Side-chain swaps in a minibinder against a bacterial transferase

Target, a bacterial transferase or one domain of it: MRDIIILGAGGLARETAFLIDEINRHSATWTILGFADADERSLGAQIGKHKIICTEDSLLEMKVAAAIGIGDPKTLAKITARLQDRPNVSFPNLVHPNVVWDRERIEMGEGNIVCAGSIFTTDIRIGSFNFFNLNCTYGHDIRIASHCVFNPGINLSGGVEIGSRCLIGTGATILQYLTIGDDVTVGAGSVVTKSVASGTTVIGIPAKPLAPKDERA

Starting minibinder: GDDDDDDDDFDDVDPEILAQRLVDAIAAVRAVLANGGDYSEEEMEEIYRLLDQIDALTEALRARGLKVYIVALDGSPDDIEIIFEPPD

The two are predicted to dock like this:
Amino acid sequence: MRDIIILGAGGLARETAFLIDEINRHSATWTILGFADADERSLGAQIGKHKIICTEDSLLEMKVAAAIGIGDPKTLAKITARLQDRPNVSFPNLVHPNVVWDRERIEMGEGNIVCAGSIFTTDIRIGSFNFFNLNCTYGHDIRIASHCVFNPGINLSGGVEIGSRCLIGTGATILQYLTIGDDVTVGAGSVVTKSVASGTTVIGIPAKPLAPKDERA
Amino acid sequence: GDDDDDDDDFDDVDPEILAQRLVDAIAAVRAVLANGGDYSEEEMEEIYRLLDQIDALTEALRARGLKVYIVALDGSPDDIEIIFEPPD
């Protein structure tokens, strides 16, 4: 059994603890030591059957595995930038036992979290520190960079490429062979029909860029 | 110019009927999308046809002076509300 700390104290951190419990039920692998949070004032707070036992800065001095249960891509990228150059902290991929995938034809970096009910098909390349939430489908030949958050119920069609630090909202669909740049947000329930430039927020059916607030009608 | 006969036909339609057609078109495109990708050439044609219809209905409702928003309630993909507001 290997020791692991979960970074974050919100809903996705608690979902990550649940994911680890499900992994352990299938094959006993991890001992959850507790949670890490940015705020020292939260030390000792109870989260389910665990506690906030350290700060994120304390991890810099520990020899431990870590899982990052944070749902904001920019925060996720910032935290990993501070931690990933430290040889004392490791970032395992955590994959629910129910995930359906062509394991031998999928490349995956480190620190990815893959929740229950997701289906990855074949010839997929995934970077690092992505959060793949519940019940998503990922088509063939998909490329995903790093620090992305995929909320529940997403359908990514084949040949889609996604940059870094993207947030893909609950129930969104991205049609085949589209390119999504860096720092893109796709609103919940959207249907993306055209490639999306970096730094853009798109929403709707079909998805369209959000105008600045003063121009919205 | 444009030879889109469907847009010309909307002027005589009751806004409440246009709104129902919009709801129906959204449900139809979601049904095709639920099959999952990759979509066949025929499925892609149907998806884009429905999306064009959604755009045309939305613009027809907006031309009547209504503000039209398509929103997912509480982030659920199955709960979509179409919001109509009078013009400012």

All structures were predicted, and every change in binding was computed from them rather than measured.

1. The mutant G37V/L51V/D55E/V71K outperformed the starting design in silico and became the template, the design on which further swaps were made. In a binder loop, G37 had only grazed target S157, whereas V37 rested its branched side chain against target T137 and G139. On helix 2, L51V exchanged target I205 for T193 while keeping P206, and D55E preserved both the packing on target P206 and the salt bridge to K208. Position 71 stayed off the target. Fuller loop packing may have helped, but no swap was tested alone.

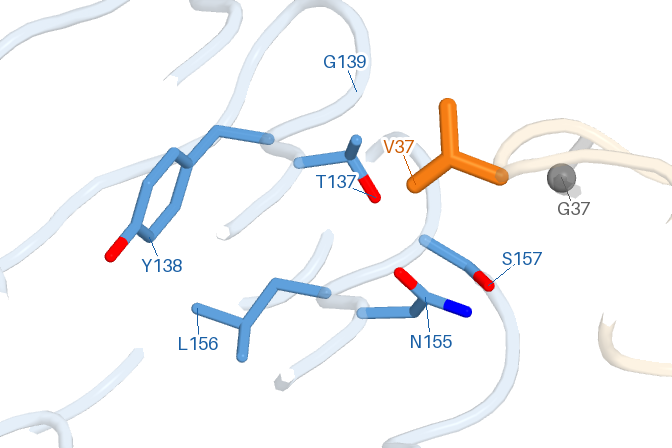
G37V near target T137, G139 and S157, with the old side chain gray, the new one orange and target residues blue. Each close-up shows one of several predicted models, with close polar atoms joined by dashes; the text follows the consensus of the predictions, so the two can differ.

2. P87I/D88N was predicted to bind more tightly than the template and replaced it. These swaps removed a backbone constraint and a negative charge from the binder's tail. Neither position had a lasting contact with the target before or after, so the contacts did not explain the gain.

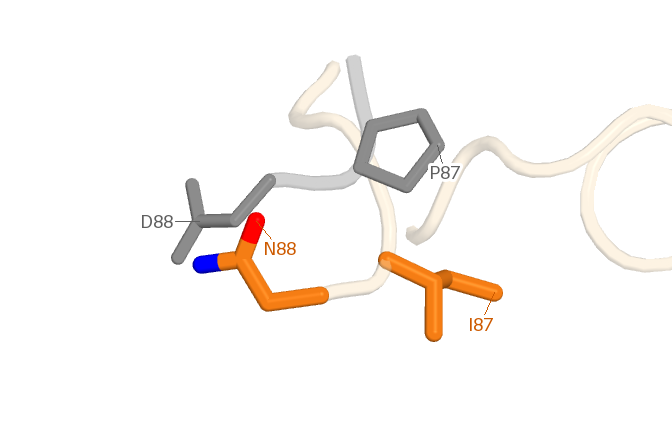
P87I/D88N, with the old binder laid onto the new pose and no target residue near enough to draw.

3. The calculation disfavored I26F/Y39F, and the template stood. On helix 1, F26 met target I205 as I26 had. In the loop, F39 kept the packing on target L175 and Q176 and the backbone hydrogen bond to Q176, although binder D38 stopped packing against target H140. Extra bulk at 26 or the missing hydroxyl at 39 may have subtly shifted the fit.

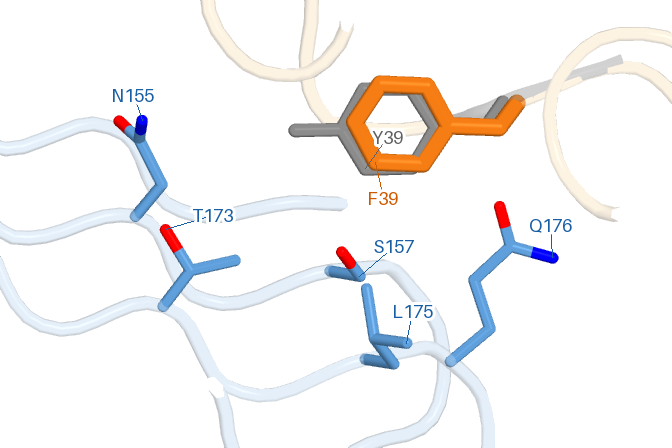
Y39F beside target N155, S157, L175 and Q176.

4. L33I/A34S/I47L/E55N underperformed by a wide margin in silico. On helix 1, L33 had lain against target T173 and V191, with a backbone hydrogen bond to N155; I33 retained only T173, and binder V29 took up V191. A34S lost a faint touch on target N155, while I47L kept target L175. N55 offered target K208 a neutral hydrogen bond in place of a salt bridge and no longer packed against P206. Branching closer to the backbone at 33 was one plausible cause, though it was not isolated.

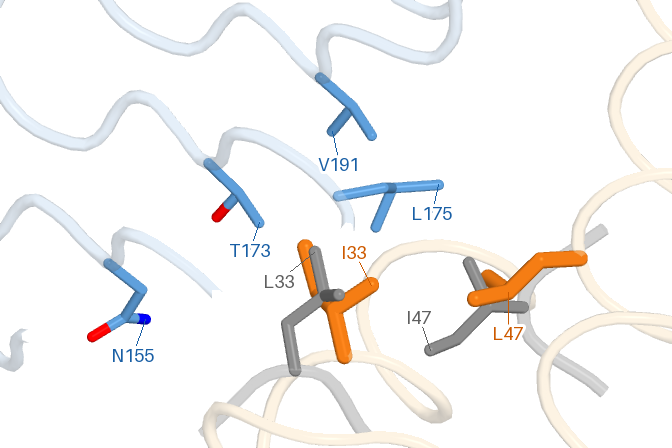
L33I/I47L with target N155, T173, L175 and V191.

5. Weaker binding was predicted for I70A/P77K. On strand 1, I70 had covered target G189 and I205, while loop residue P77 had sat against target P152 and T170. Neither the short A70 nor the flexible, charged K77 held a contact. Binder R30 gained a hydrogen bond to the backbone of target G189, which apparently did not repay the lost packing.

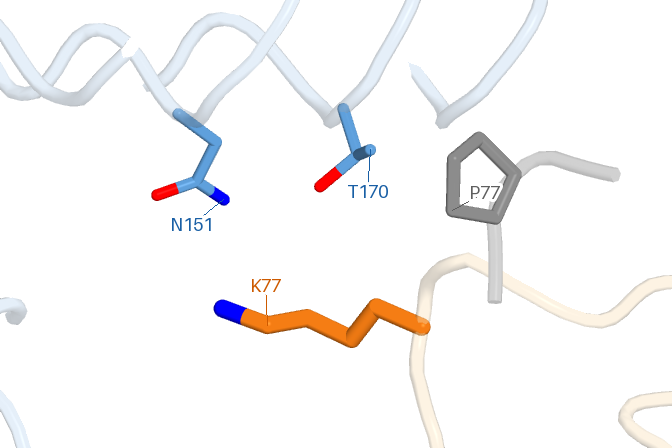
P77K near target N151 and T170, with the old binder laid onto the new pose.

6. V37G/Y48E came out about level with the template in silico and was not kept. V37 had packed against target T137, G139, N155 and L156, with backbone hydrogen bonds to S157 and G158, whereas G37 merely skimmed the surface. On helix 2, Y48E gave up the ring's contacts with target L175 and T193. The contacts did not explain why such losses cost so little, and the result cautioned against crediting V37 for the first mutant's gain.

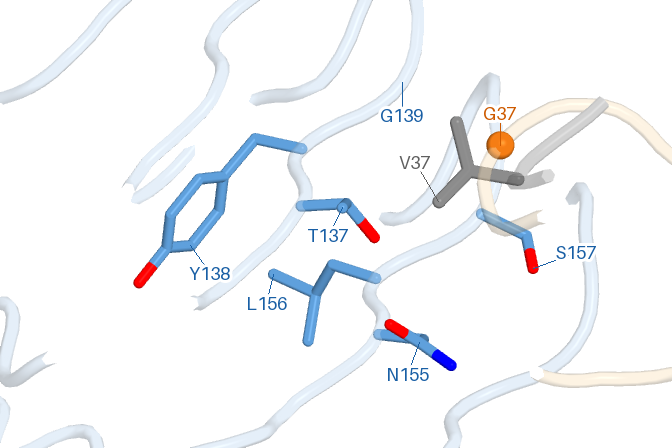
V37G among target T137, G139, N155 and L156.

7. R30Q/Y48H/E55D/A72G was strongly disfavored by the calculation. Q30, like R30 in this template, touched the target only lightly. The smaller ring of H48 loosened its hold on target L175 and T193, and G72 lacked the methyl group that had met target T170. D55 kept target P206 and the K208 salt bridge. Binder V37 also lost target G139, and binder I70 lost target I205, suggesting a widespread loosening that could not be assigned to one swap.

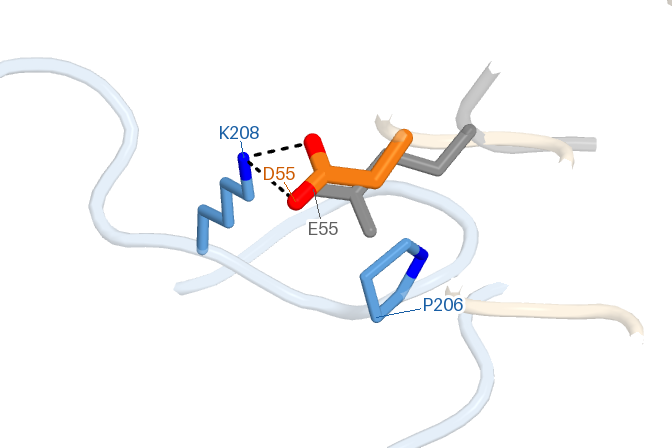
E55D next to target P206 and K208.

8. With D38P/E55G, predicted binding was essentially unchanged, so the template remained. P38 lost the hydrogen bonds that D38 had made to target H140 and the G158 backbone, and G55 could not form the salt bridge to target K208. Binder V37 meanwhile gained packing on target Y138 and S157 and moved a backbone hydrogen bond from S157 to T137. Either this rearrangement compensated, or the acidic side chains contributed little, as is common where water competes for polar groups.

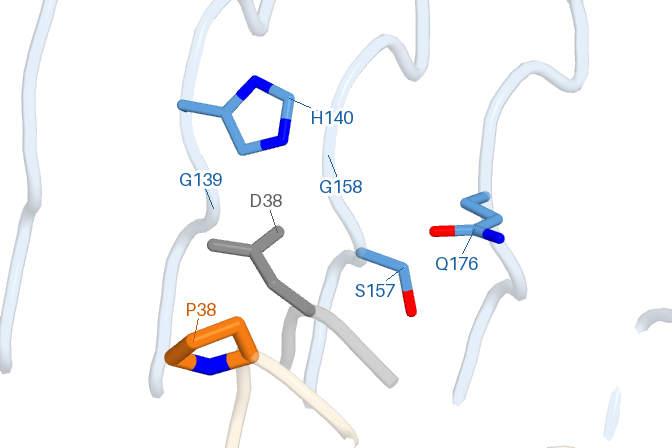
D38P near target H140, S157 and G158.

9. The calculation neither favored nor disfavored V37N/R62A, which was set aside. The polar N37 touched less of the target than V37, but still packed against target T137 and kept the backbone-to-backbone hydrogen bond with G158. Position 62 made no stable contact in either form. A nonpolar side chain at 37 therefore seemed dispensable here.

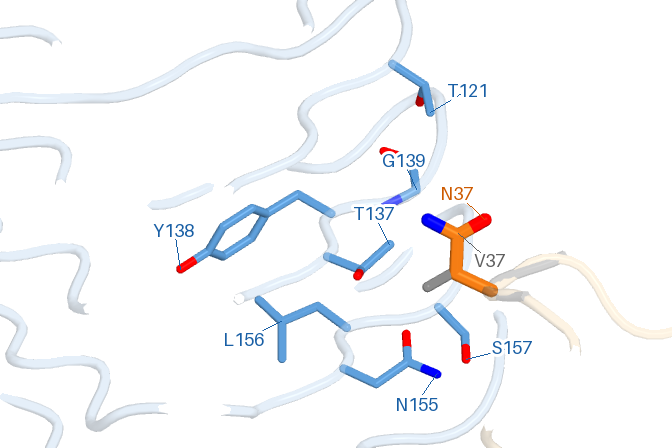
V37N with target T137, G139, N155 and L156.

10. A19Q/G75T outperformed the template in silico and was carried forward. Neither position, on helix 1 and in a loop respectively, engaged the target before or after. Elsewhere, binder V51 gained target I205, binder I70 gained target A188 and binder P77 gained target L134, while binder I47 left target L175. The benefit may have been indirect, through a slightly different seating of the binder.

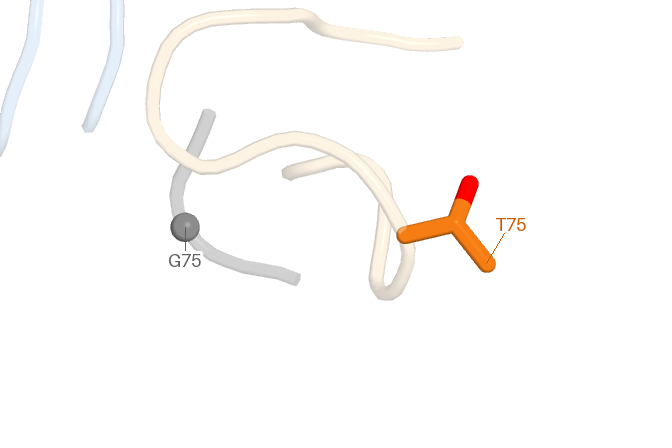
G75T, with the old binder laid onto the new pose and no target residue within drawing range.

11. R30E/L33G/V51I/P77T was predicted to bind far more weakly. In the template, R30 had hydrogen-bonded to the backbone of target G171, L33 had covered target T173 and V191, V51 had met target I205 and P206, and P77 had touched target L134. The mutant could not be placed reliably, so its contacts were unknown. Reversing the charge at 30 and deleting the side chain at 33 were reasonable suspects on chemical grounds.

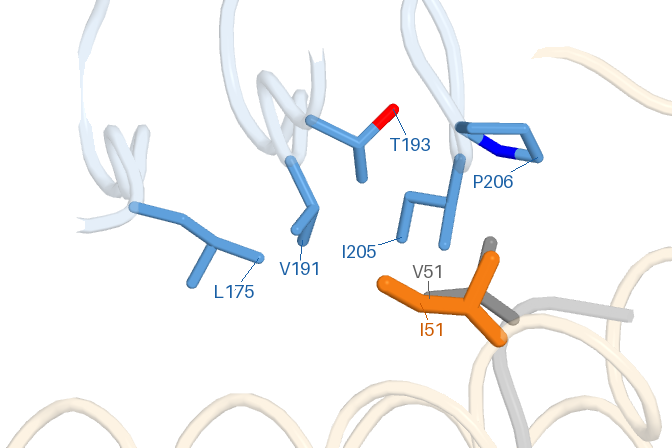
V51I beside target T193, I205 and P206.

12. I26F/Y39R greatly underperformed in silico. F26 again kept target I205. R39 retained the backbone hydrogen bond to target Q176 and added hydrogen bonds to N155 and S157, but abandoned the packing that Y39 had provided on target L175. The earlier I26F/Y39F had cost less, though on a different template. That comparison suggested that new polar contacts were a poor substitute for an aromatic ring over this nonpolar patch.

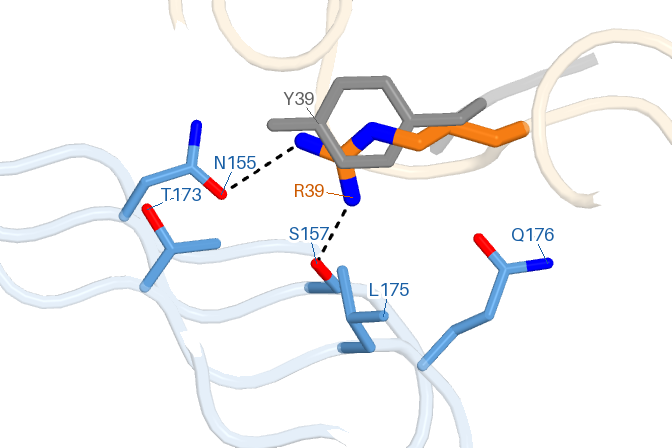
Y39R among target N155, S157, L175 and Q176.

13. T58Y/E59D was disfavored by the calculation. Neither original residue on helix 2 had held a target contact. Y58 reached target I205, packing against it and hydrogen-bonding to its backbone, while D59 stayed clear. However, binder I26 lost target I205 and binder R30 lost its bond to target G171. Despite some gains in the loop at 37 to 39, the large ring may have displaced more useful contacts than it supplied.

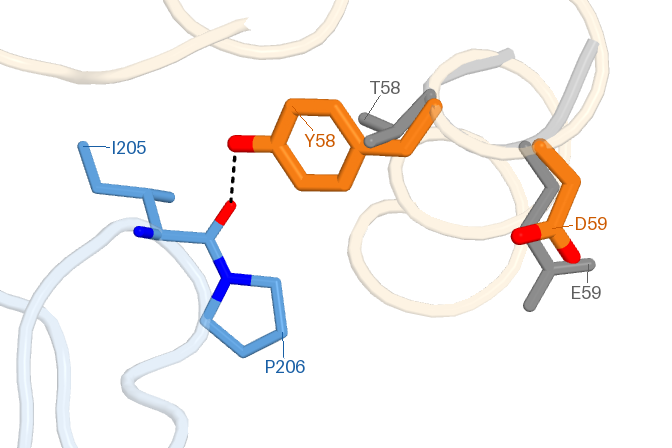
T58Y/E59D near target I205 and P206, with the old binder laid onto the new pose.

14. Much weaker binding was predicted for R30L/V37N. L30 had no side-chain donor for the backbone of target G171 and only brushed V191. N37 kept the backbone bond to target G158 but lost the packing on T137 and G139. Binder I26 and V51 also came away from target I205, and binder Y39 from target L175. Since V37N had been tolerated alongside R62A on an earlier template, R30L was the likelier cause.

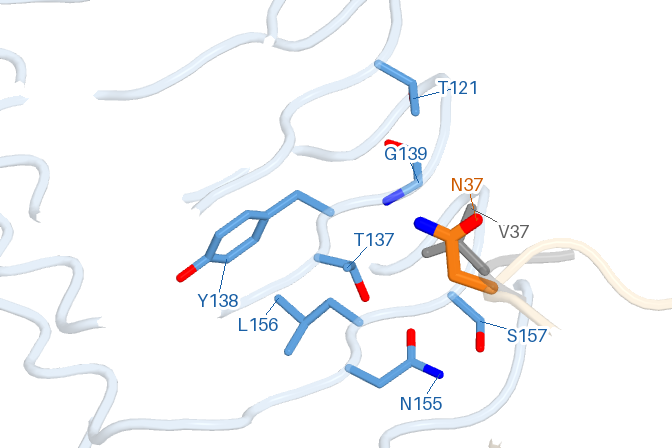
V37N near target T137, Y138 and G139.

15. Y39H/T58Y underperformed the template in silico and was dropped. H39 preserved the backbone hydrogen bond to target Q176 but no longer covered L175. Y58 again engaged target I205, and binder R30 again lost target G171; this time binder V51 lost I205. Both a smaller, more polar ring at 39 and crowding from 58 could have contributed.

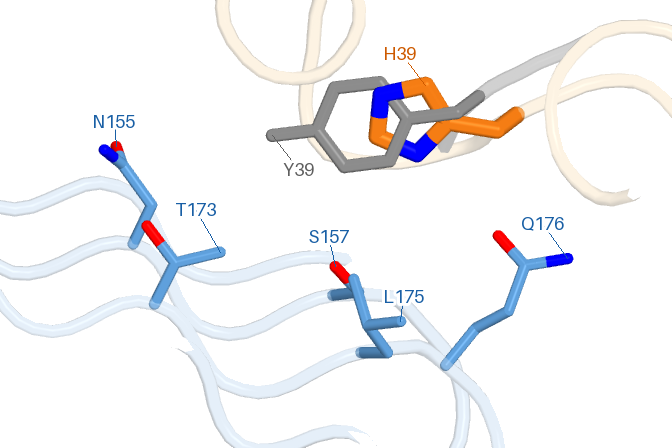
Y39H beside target T173, L175 and Q176.

The best design was the tenth mutant, which carried A19Q/G37V/L51V/D55E/V71K/G75T/P87I/D88N and was predicted to bind far more tightly than the start, with a confidently modelled interface.

Final minibinder: GDDDDDDDDFDDVDPEILQQRLVDAIAAVRAVLANGVDYSEEEMEEIYRLVDQIEALTEALRARGLKVYIKALDTSPDDIEIIFEPIN

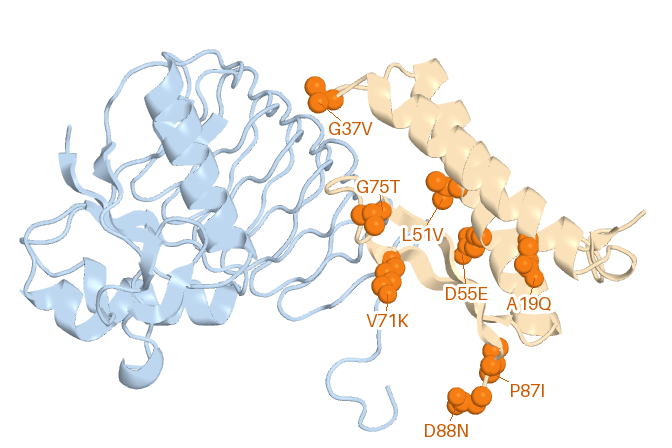
The final complex, with the target pale blue, the binder pale orange and side chains that differ from the start as orange spheres.

For this target, the predictions favored broad, mostly nonpolar packing. Binder I26, V51, I54 and I70 gathered aliphatic side chains around target I205, and binder L33 covered target T173 and V191. The aromatic rings of binder Y39 and Y48 lay on target L175, while binder A72 and I80 met target T170 and binder P77 met target L134. Among the polar contacts, a long hydrogen-bond donor at binder position 30 seemed the most worth keeping, and binder D78 added an untested bond to target N135.

Every mutant that replaced binder R30, L33 or Y39 was disfavored, although each also carried other swaps. Binder positions 37, 38, 48 and 55 looked more forgiving in the combinations tried, even when a salt bridge was lost. The predictions argued against a charged or smaller polar side chain at 39, stripping the packing from 70 and 77 together, and adding large rings at 26 or 58 beside target I205, where the favored design already had close-fitting side chains.